Scientist: How can a small helical binder cover exposed leucines while accommodating the polar and charged side chains around them? That is the problem on our target, an SP-RING-type domain-containing protein.

The target is: KRWFQSNNDDSIQQTGILVSLKCPITFKRIQLPARGADCKHIQCFDLQSYLQLNCDRGTWRCPVCNNSAQLEGLEVDQYIWGILSGVNNNKMEVEEITIDPSANWKAHSRETDEEASLSSF

The starting 71-residue minibinder is: NMSKKGLSKEEQEEAELVNFVRRFRRLMRLDRKEGKPLPPEIKEFLKQVLINVLSSKQERYGKRAEEILNQ

Computed backbone of the complex, before any changes:
Amino acid sequence: KRWFQSNNDDSIQQTGILVSLKCPITFKRIQLPARGADCKHIQCFDLQSYLQLNCDRGTWRCPVCNNSAQLEGLEVDQYIWGILSGVNNNKMEVEEITIDPSANWKAHSRETDEEASLSSF
Amino acid sequence: NMSKKGLSKEEQEEAELVNFVRRFRRLMRLDRKEGKPLPPEIKEFLKQVLINVLSSKQERYGKRAEEILNQ
């Protein structure tokens, strides 16, 4: 396929992982990113939205993978928190990011309509 | 005036609320024993989240949770 080092996951090691900054429950920007301890994905949901959804119903299932995500198993993702803090503080219109295997990230912004015009204050 | 309730009704609600808040407080403790201590900024946000969620269920739950968290 490509000249990757790994023969079983070549494209993954080159592209990194695309992660949404929007909560899968509300489709709005995540404020406090969380996951269940048993979740096997980087994608987070918004903690407040998750608690509001589950306090009345009590299903406590991750909206991404549907695994059990009970209150005691919830974890705040401090790495995504740092990214969100930067994005929110700079009023960036970033909906997705790319995270590479070295845990470096970059915005996956659409550059179609001059992302620079939005970032010029 | 608790002559009517004995230990059951309002005390059960209080105990359940306290228990829920205590379980949630574990998320806020920096000793998050699983090895991921939380910065104070995140702990404050978690406190606000809990209060907001419980208030949306019943106002008294949010107020009570706030009291417990501030103790």

Colleague: The binder's first helix lays F20, F24 and L27 against target L71, L51 and L74. A loop leads to its second helix, which runs from target W81 to D56. Every structure and outcome here is a computed view of that interface, not a laboratory measurement.

Scientist: Would E34R with V49A be a gain or a loss for binding?

Colleague: A large predicted gain, making this the current lead. Loop residue 34 now grazes target Q78, and neighboring K33 gains a salt bridge to target E75. On the second helix, alanine keeps valine's contact with target Q48. Its smaller size may ease the fit, but either substitution could be responsible.

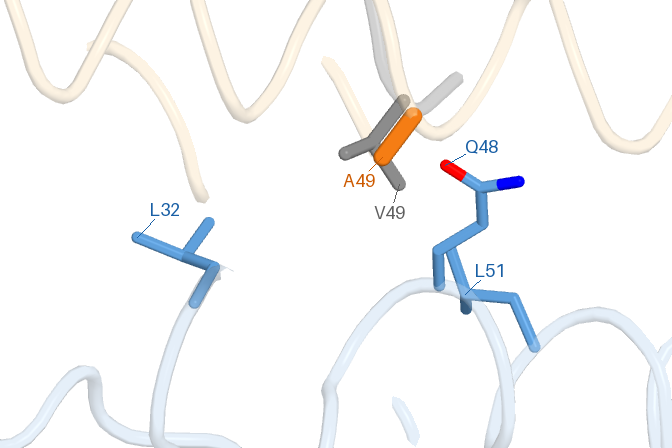
V49A beside target L32, Q48 and L51, with the old side chain gray, the new one orange and target residues blue. Each close-up shows one of several predicted models, with close polar atoms joined by dashes; the text goes by what most predictions agree on, which may be fewer bonds.

Scientist: Does the N52E, V53F candidate show enhanced affinity over the current lead?

Colleague: No, predicted affinity is greatly diminished, with no reliable docking. In the lead, N52 hydrogen-bonds to target Q48, and V53 nestles against target Q48, L51 and Q52. Added charge or bulk may disrupt that patch.

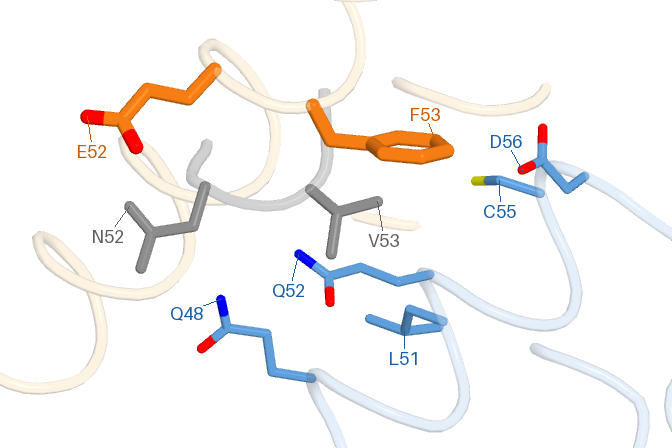
N52E and V53F near target Q48, L51 and Q52.

Scientist: Would K33E with I42A make a stronger or a weaker candidate?

Colleague: Much weaker, the prediction suggests. Reversing the loop residue's charge removes its salt bridge to target E75. On the second helix, I42 spans target V76, Q78 and W81, whereas alanine reaches only the tryptophan. Both losses plausibly matter.

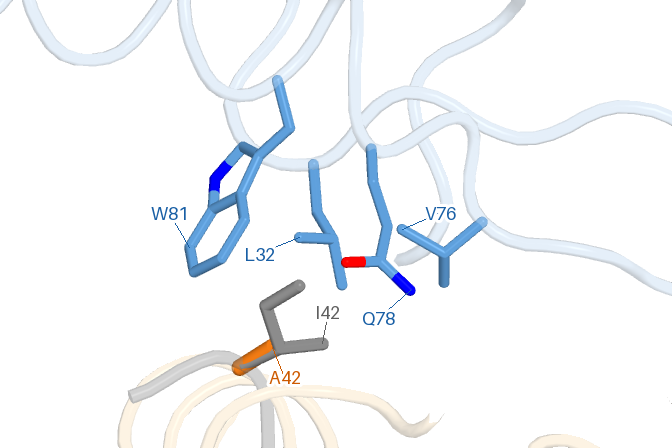
I42A near target V76, Q78 and W81.

Scientist: How would binding shift with R23L, L46Y and V53A?

Colleague: It is predicted to weaken sharply, leaving the binder's placement uncertain. Leucine cannot keep R23's salt bridge to target E72, and alanine offers target L51 less surface. Tyrosine may also crowd L46's place against target L32, L47 and V76.

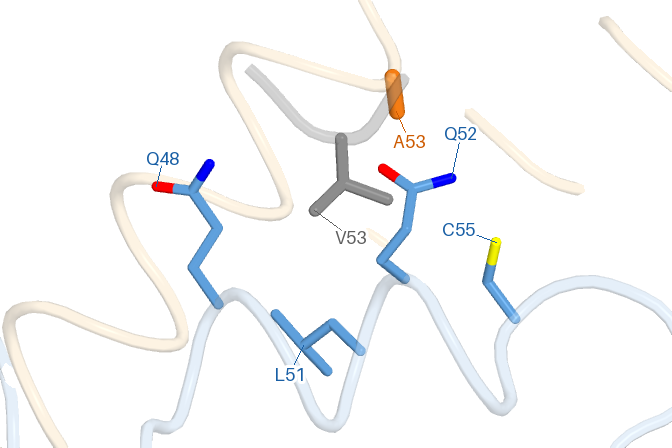
V53A laid onto the lead's pose, near target Q48, L51 and Q52.

Scientist: Is R32H with I42S a gain or a loss?

Colleague: A large predicted loss. Histidine drops R32's hydrogen bond to the backbone of target E72. Small, polar serine gives up target V76 and Q78 and only brushes W81, probably leaving nonpolar surface uncovered.

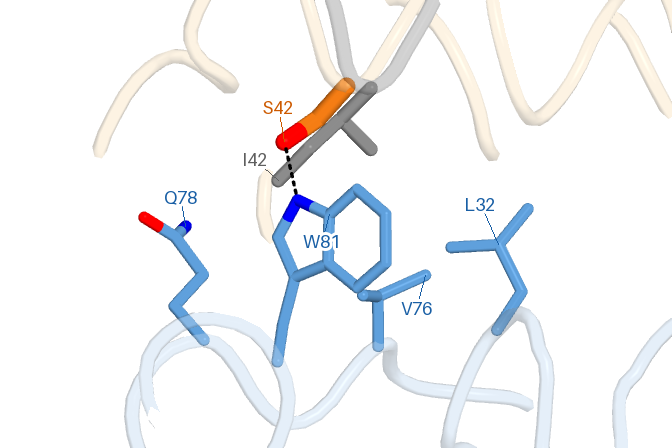
I42S near target V76, Q78 and W81.

Scientist: Do E41S, I42V and N52T enhance affinity?

Colleague: No, expected affinity falls steeply, and no dependable binding mode emerges. The lead's E41 and I42 both touch target W81, while N52 hydrogen-bonds to target Q48. Shortening them together may loosen both ends of the helix.

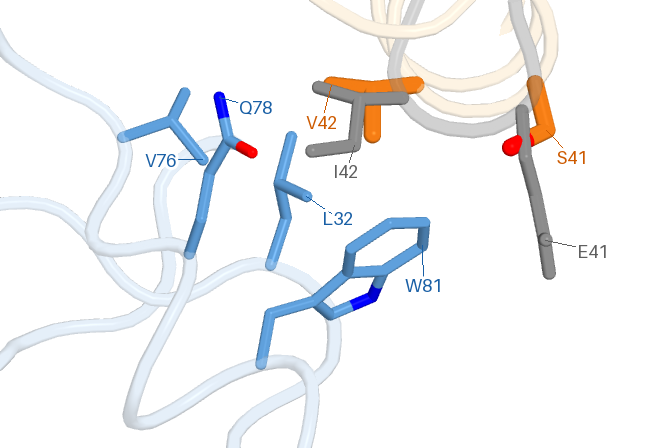
E41S and I42V near target V76, Q78 and W81.

Scientist: Is a candidate with D31E and S56N stronger or weaker?

Colleague: Far weaker in the prediction, with no trustworthy placement. In the lead, D31 in the loop hydrogen-bonds to target Q78, and S56 on the second helix to target Q52. Both replacements stay polar, but their extra length may spoil the geometry.

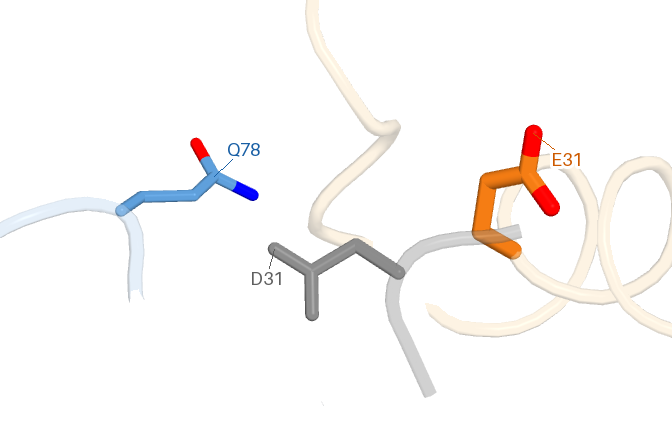
D31E laid onto the lead's pose, beside target Q78.

Scientist: How would binding respond to I42F, F45I and A49T?

Colleague: It is expected to weaken. F42 keeps isoleucine's partners, I45 adds target W81, and T49 adds target L32. However, binder L46 loses target L32 and L47, so the new shapes may displace a useful neighbor.

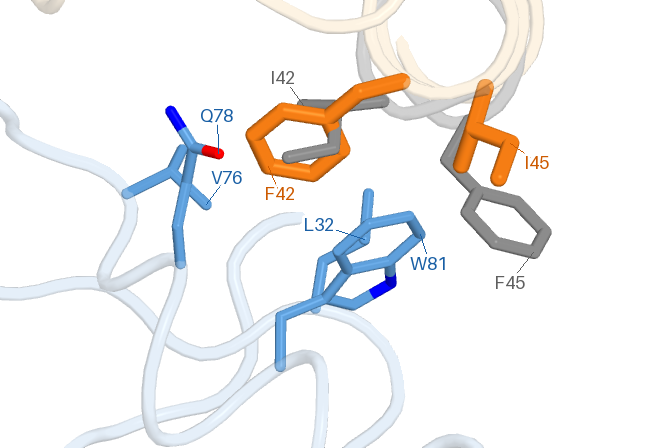
I42F and F45I near target L32, V76 and W81.

Scientist: Would R25K, E44A and F45Q bring a gain or a loss?

Colleague: A predicted gain, and all three carry forward. Positions 25 and 44 make no lasting target contact before or after. Q45 keeps phenylalanine's contact with target L32 and adds a hydrogen bond to target W81, whose ring NH can donate to an amide. That is a plausible cause, though not an isolated one.

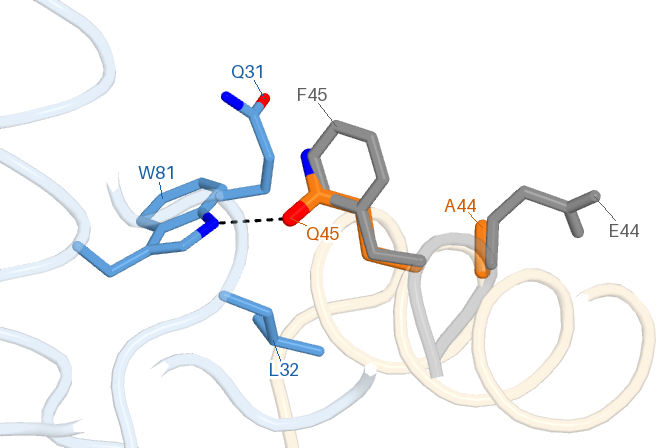
F45Q and E44A near target Q31, L32 and W81.

Scientist: Does E41K with L46I improve on the current lead's affinity?

Colleague: No, computed affinity is diminished. Residue 41 still touches target W81, and residue 46 still meets target L32, L47 and V76. The contacts do not explain the decline.

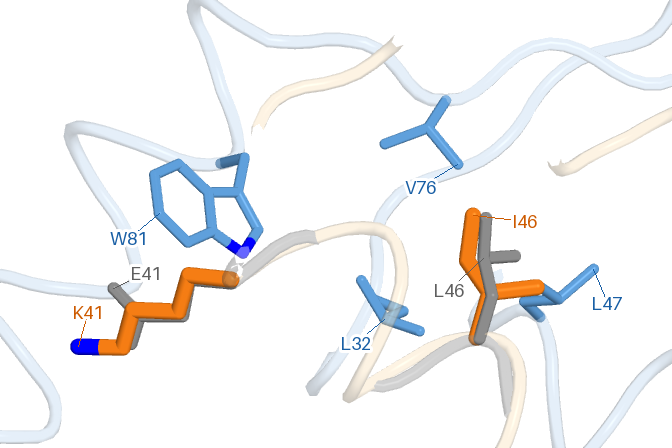
L46I and E41K near target L32, L47, V76 and W81.

Scientist: Would L27F with L38F be a stronger or a weaker candidate?

Colleague: Stronger, as modelled, and it becomes the current lead. On the first helix, F27 keeps target L74 and adds L71. In the loop, residue 38 trades a glancing contact with target Q78 for packing against V76, which binder L46 relinquishes. The rings may cover this hydrophobic surface more fully, although binder K33 now lies near the similarly charged target R35.

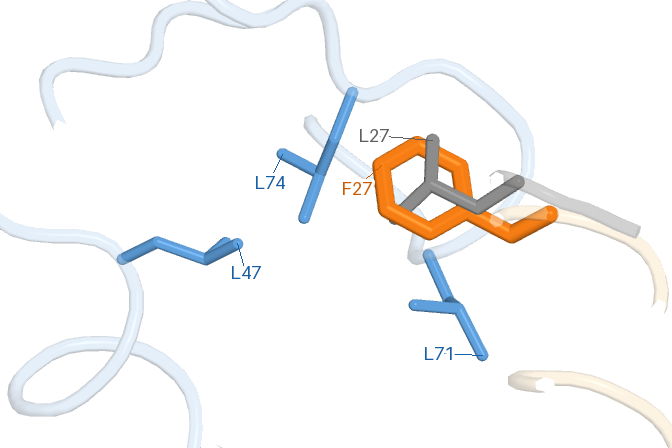
L27F near target L47, L71 and L74.

Scientist: How would binding shift with K33R, E59D and N70D?

Colleague: It is predicted to hold about level, so the lead stays. R33 forms a salt bridge with target E75, which lysine was already touching, but exchanges one positive neighbor, target R35, for another, target R2. Positions 59 and 70, on the third helix, remain off the interface.

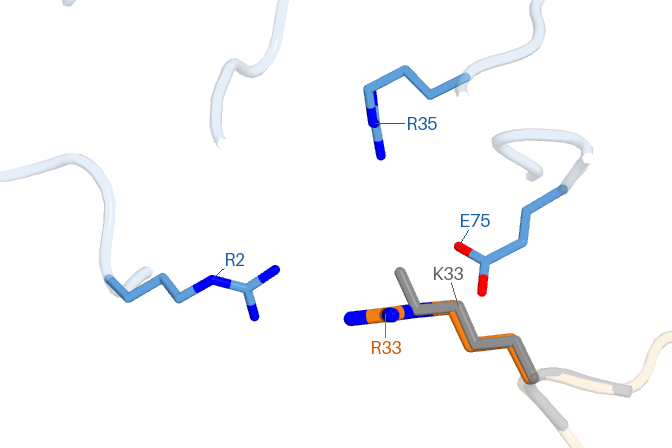
K33R near target R2, R35 and E75.

Scientist: Is A49T with K57L a gain or a loss?

Colleague: A predicted loss. L57 retains contact with target C55 but cannot form lysine's salt bridge to target D56. T49 still meets target Q48, yet binder L46 loses target L47, as in the earlier threonine candidate. A branched side chain may fit poorly at 49.

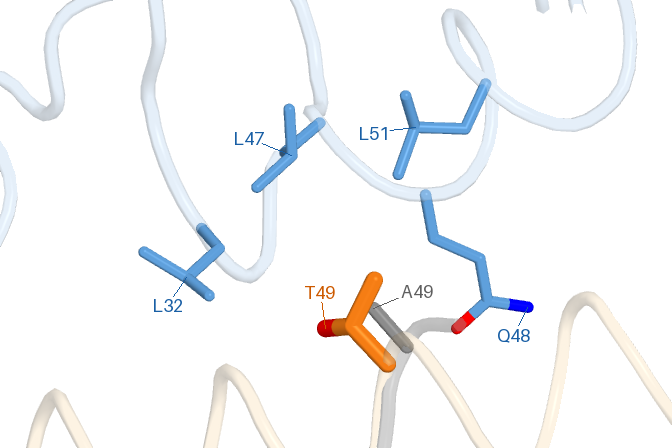
A49T near target L32, L47, Q48 and L51.

Scientist: Does the I42V, L50M candidate show enhanced affinity?

Colleague: No, predicted affinity is comparable, and the lead is unchanged. Valine keeps target W81 while losing V76 and Q78, and residue 50 only skims target L51 either way. So valine can be tolerated here, hinting that its earlier poor showing involves the accompanying substitutions or the different lead.

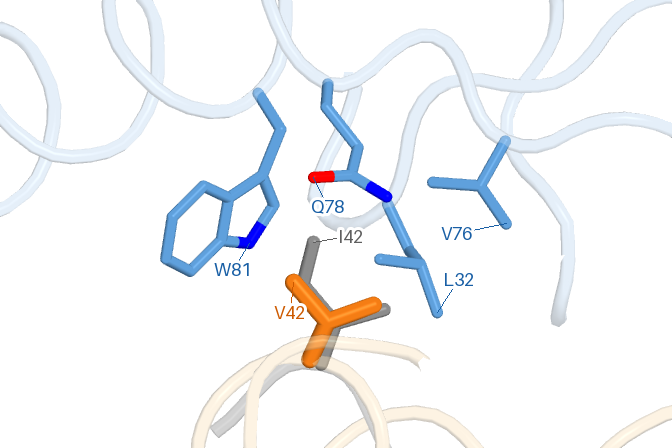
I42V near target V76, Q78 and W81.

Scientist: Would E41R with L46Y be stronger or weaker?

Colleague: Much weaker by prediction, without a credible bound arrangement. The lead's E41 rests against target W81, and its L46 against target L32 and L47. Both candidates containing Y46 fare this way, suggesting too little room for a large, polar-tipped ring.

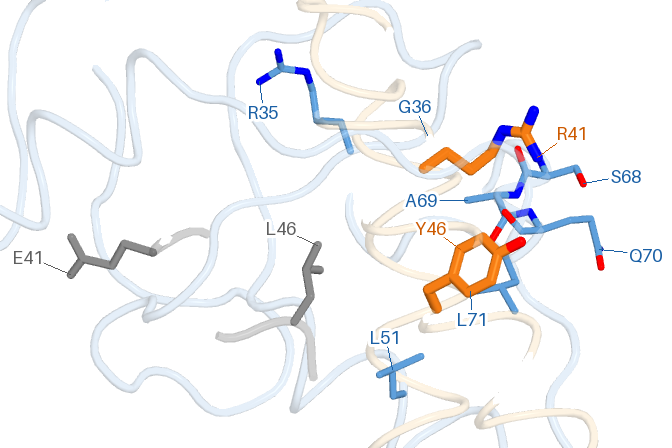
L46Y and E41R laid onto the lead's pose, with target R35, L51 and L71.

Scientist: What would F27W and F38M do to binding?

Colleague: They are expected to weaken it. W27 keeps target L71 and L74, adds E72, and hydrogen-bonds to the L74 backbone. But M38 leaves target V76, and the loop loses D31's bond to target Q78 and K33's contact with target E75. Those losses may outweigh the additions.

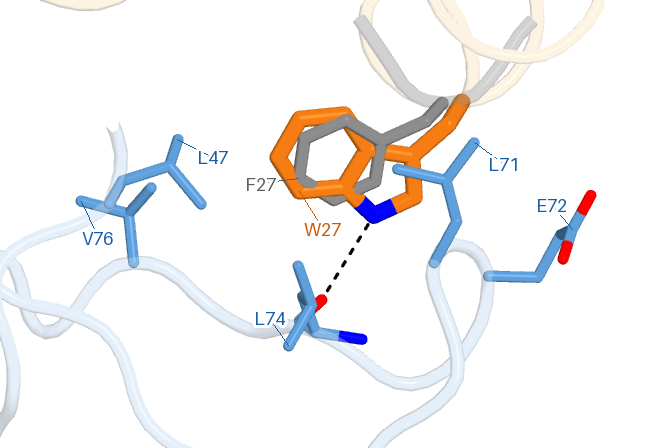
F27W near target L71, E72 and L74.

Scientist: Would R32M with E41R be a gain or a loss?

Colleague: Neither, in the prediction, so the lead stays. Residue 32 loses only a faint contact with target E72, and R41 touches target W81 as glutamate does. That tolerance points further toward tyrosine as the problem in the E41R, L46Y pair.

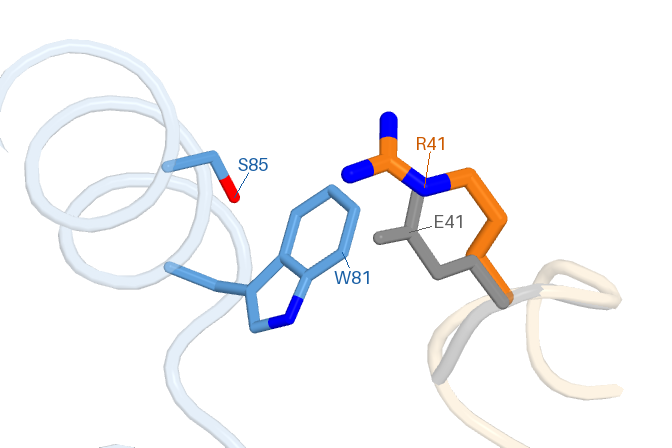
E41R near target W81 and S85.

Scientist: Which design comes out best overall?

Colleague: The one carrying R25K, L27F, E34R, L38F, E44A, F45Q and V49A. It has a confidently modelled interface and is predicted to bind far better than the start.

Its sequence is: NMSKKGLSKEEQEEAELVNFVRRFKRFMRLDRKRGKPFPPEIKAQLKQALINVLSSKQERYGKRAEEILNQ

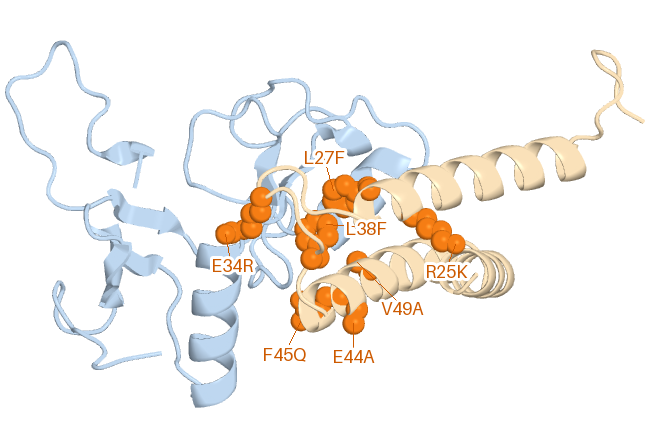
The final complex, with the target pale blue, the binder pale orange and side chains that differ from the start as orange spheres.

Scientist: So what does this target want from a binder?

Colleague: The substitutions come in groups, so individual preferences are inferences. The predictions favor broad hydrophobic coverage, with phenylalanines at binder positions 20, 24, 27 and 38 across target L51, L71, L74 and V76. On the second helix they favor closely sized side chains: isoleucine or valine at 42, leucine at 46, alanine at 49 and valine at 53.

Around that core, they favor hydrogen bonds from binder D31, Q45, N52 and S56 to target Q78, W81, Q48 and Q52, respectively, and positive residues at 23, 33 and 57 facing target E72, E75 and D56. They disfavor candidates that remove those charges, shrink 42 to alanine or serine, put threonine at 49, or introduce aromatic rings at 42, 46 or 53.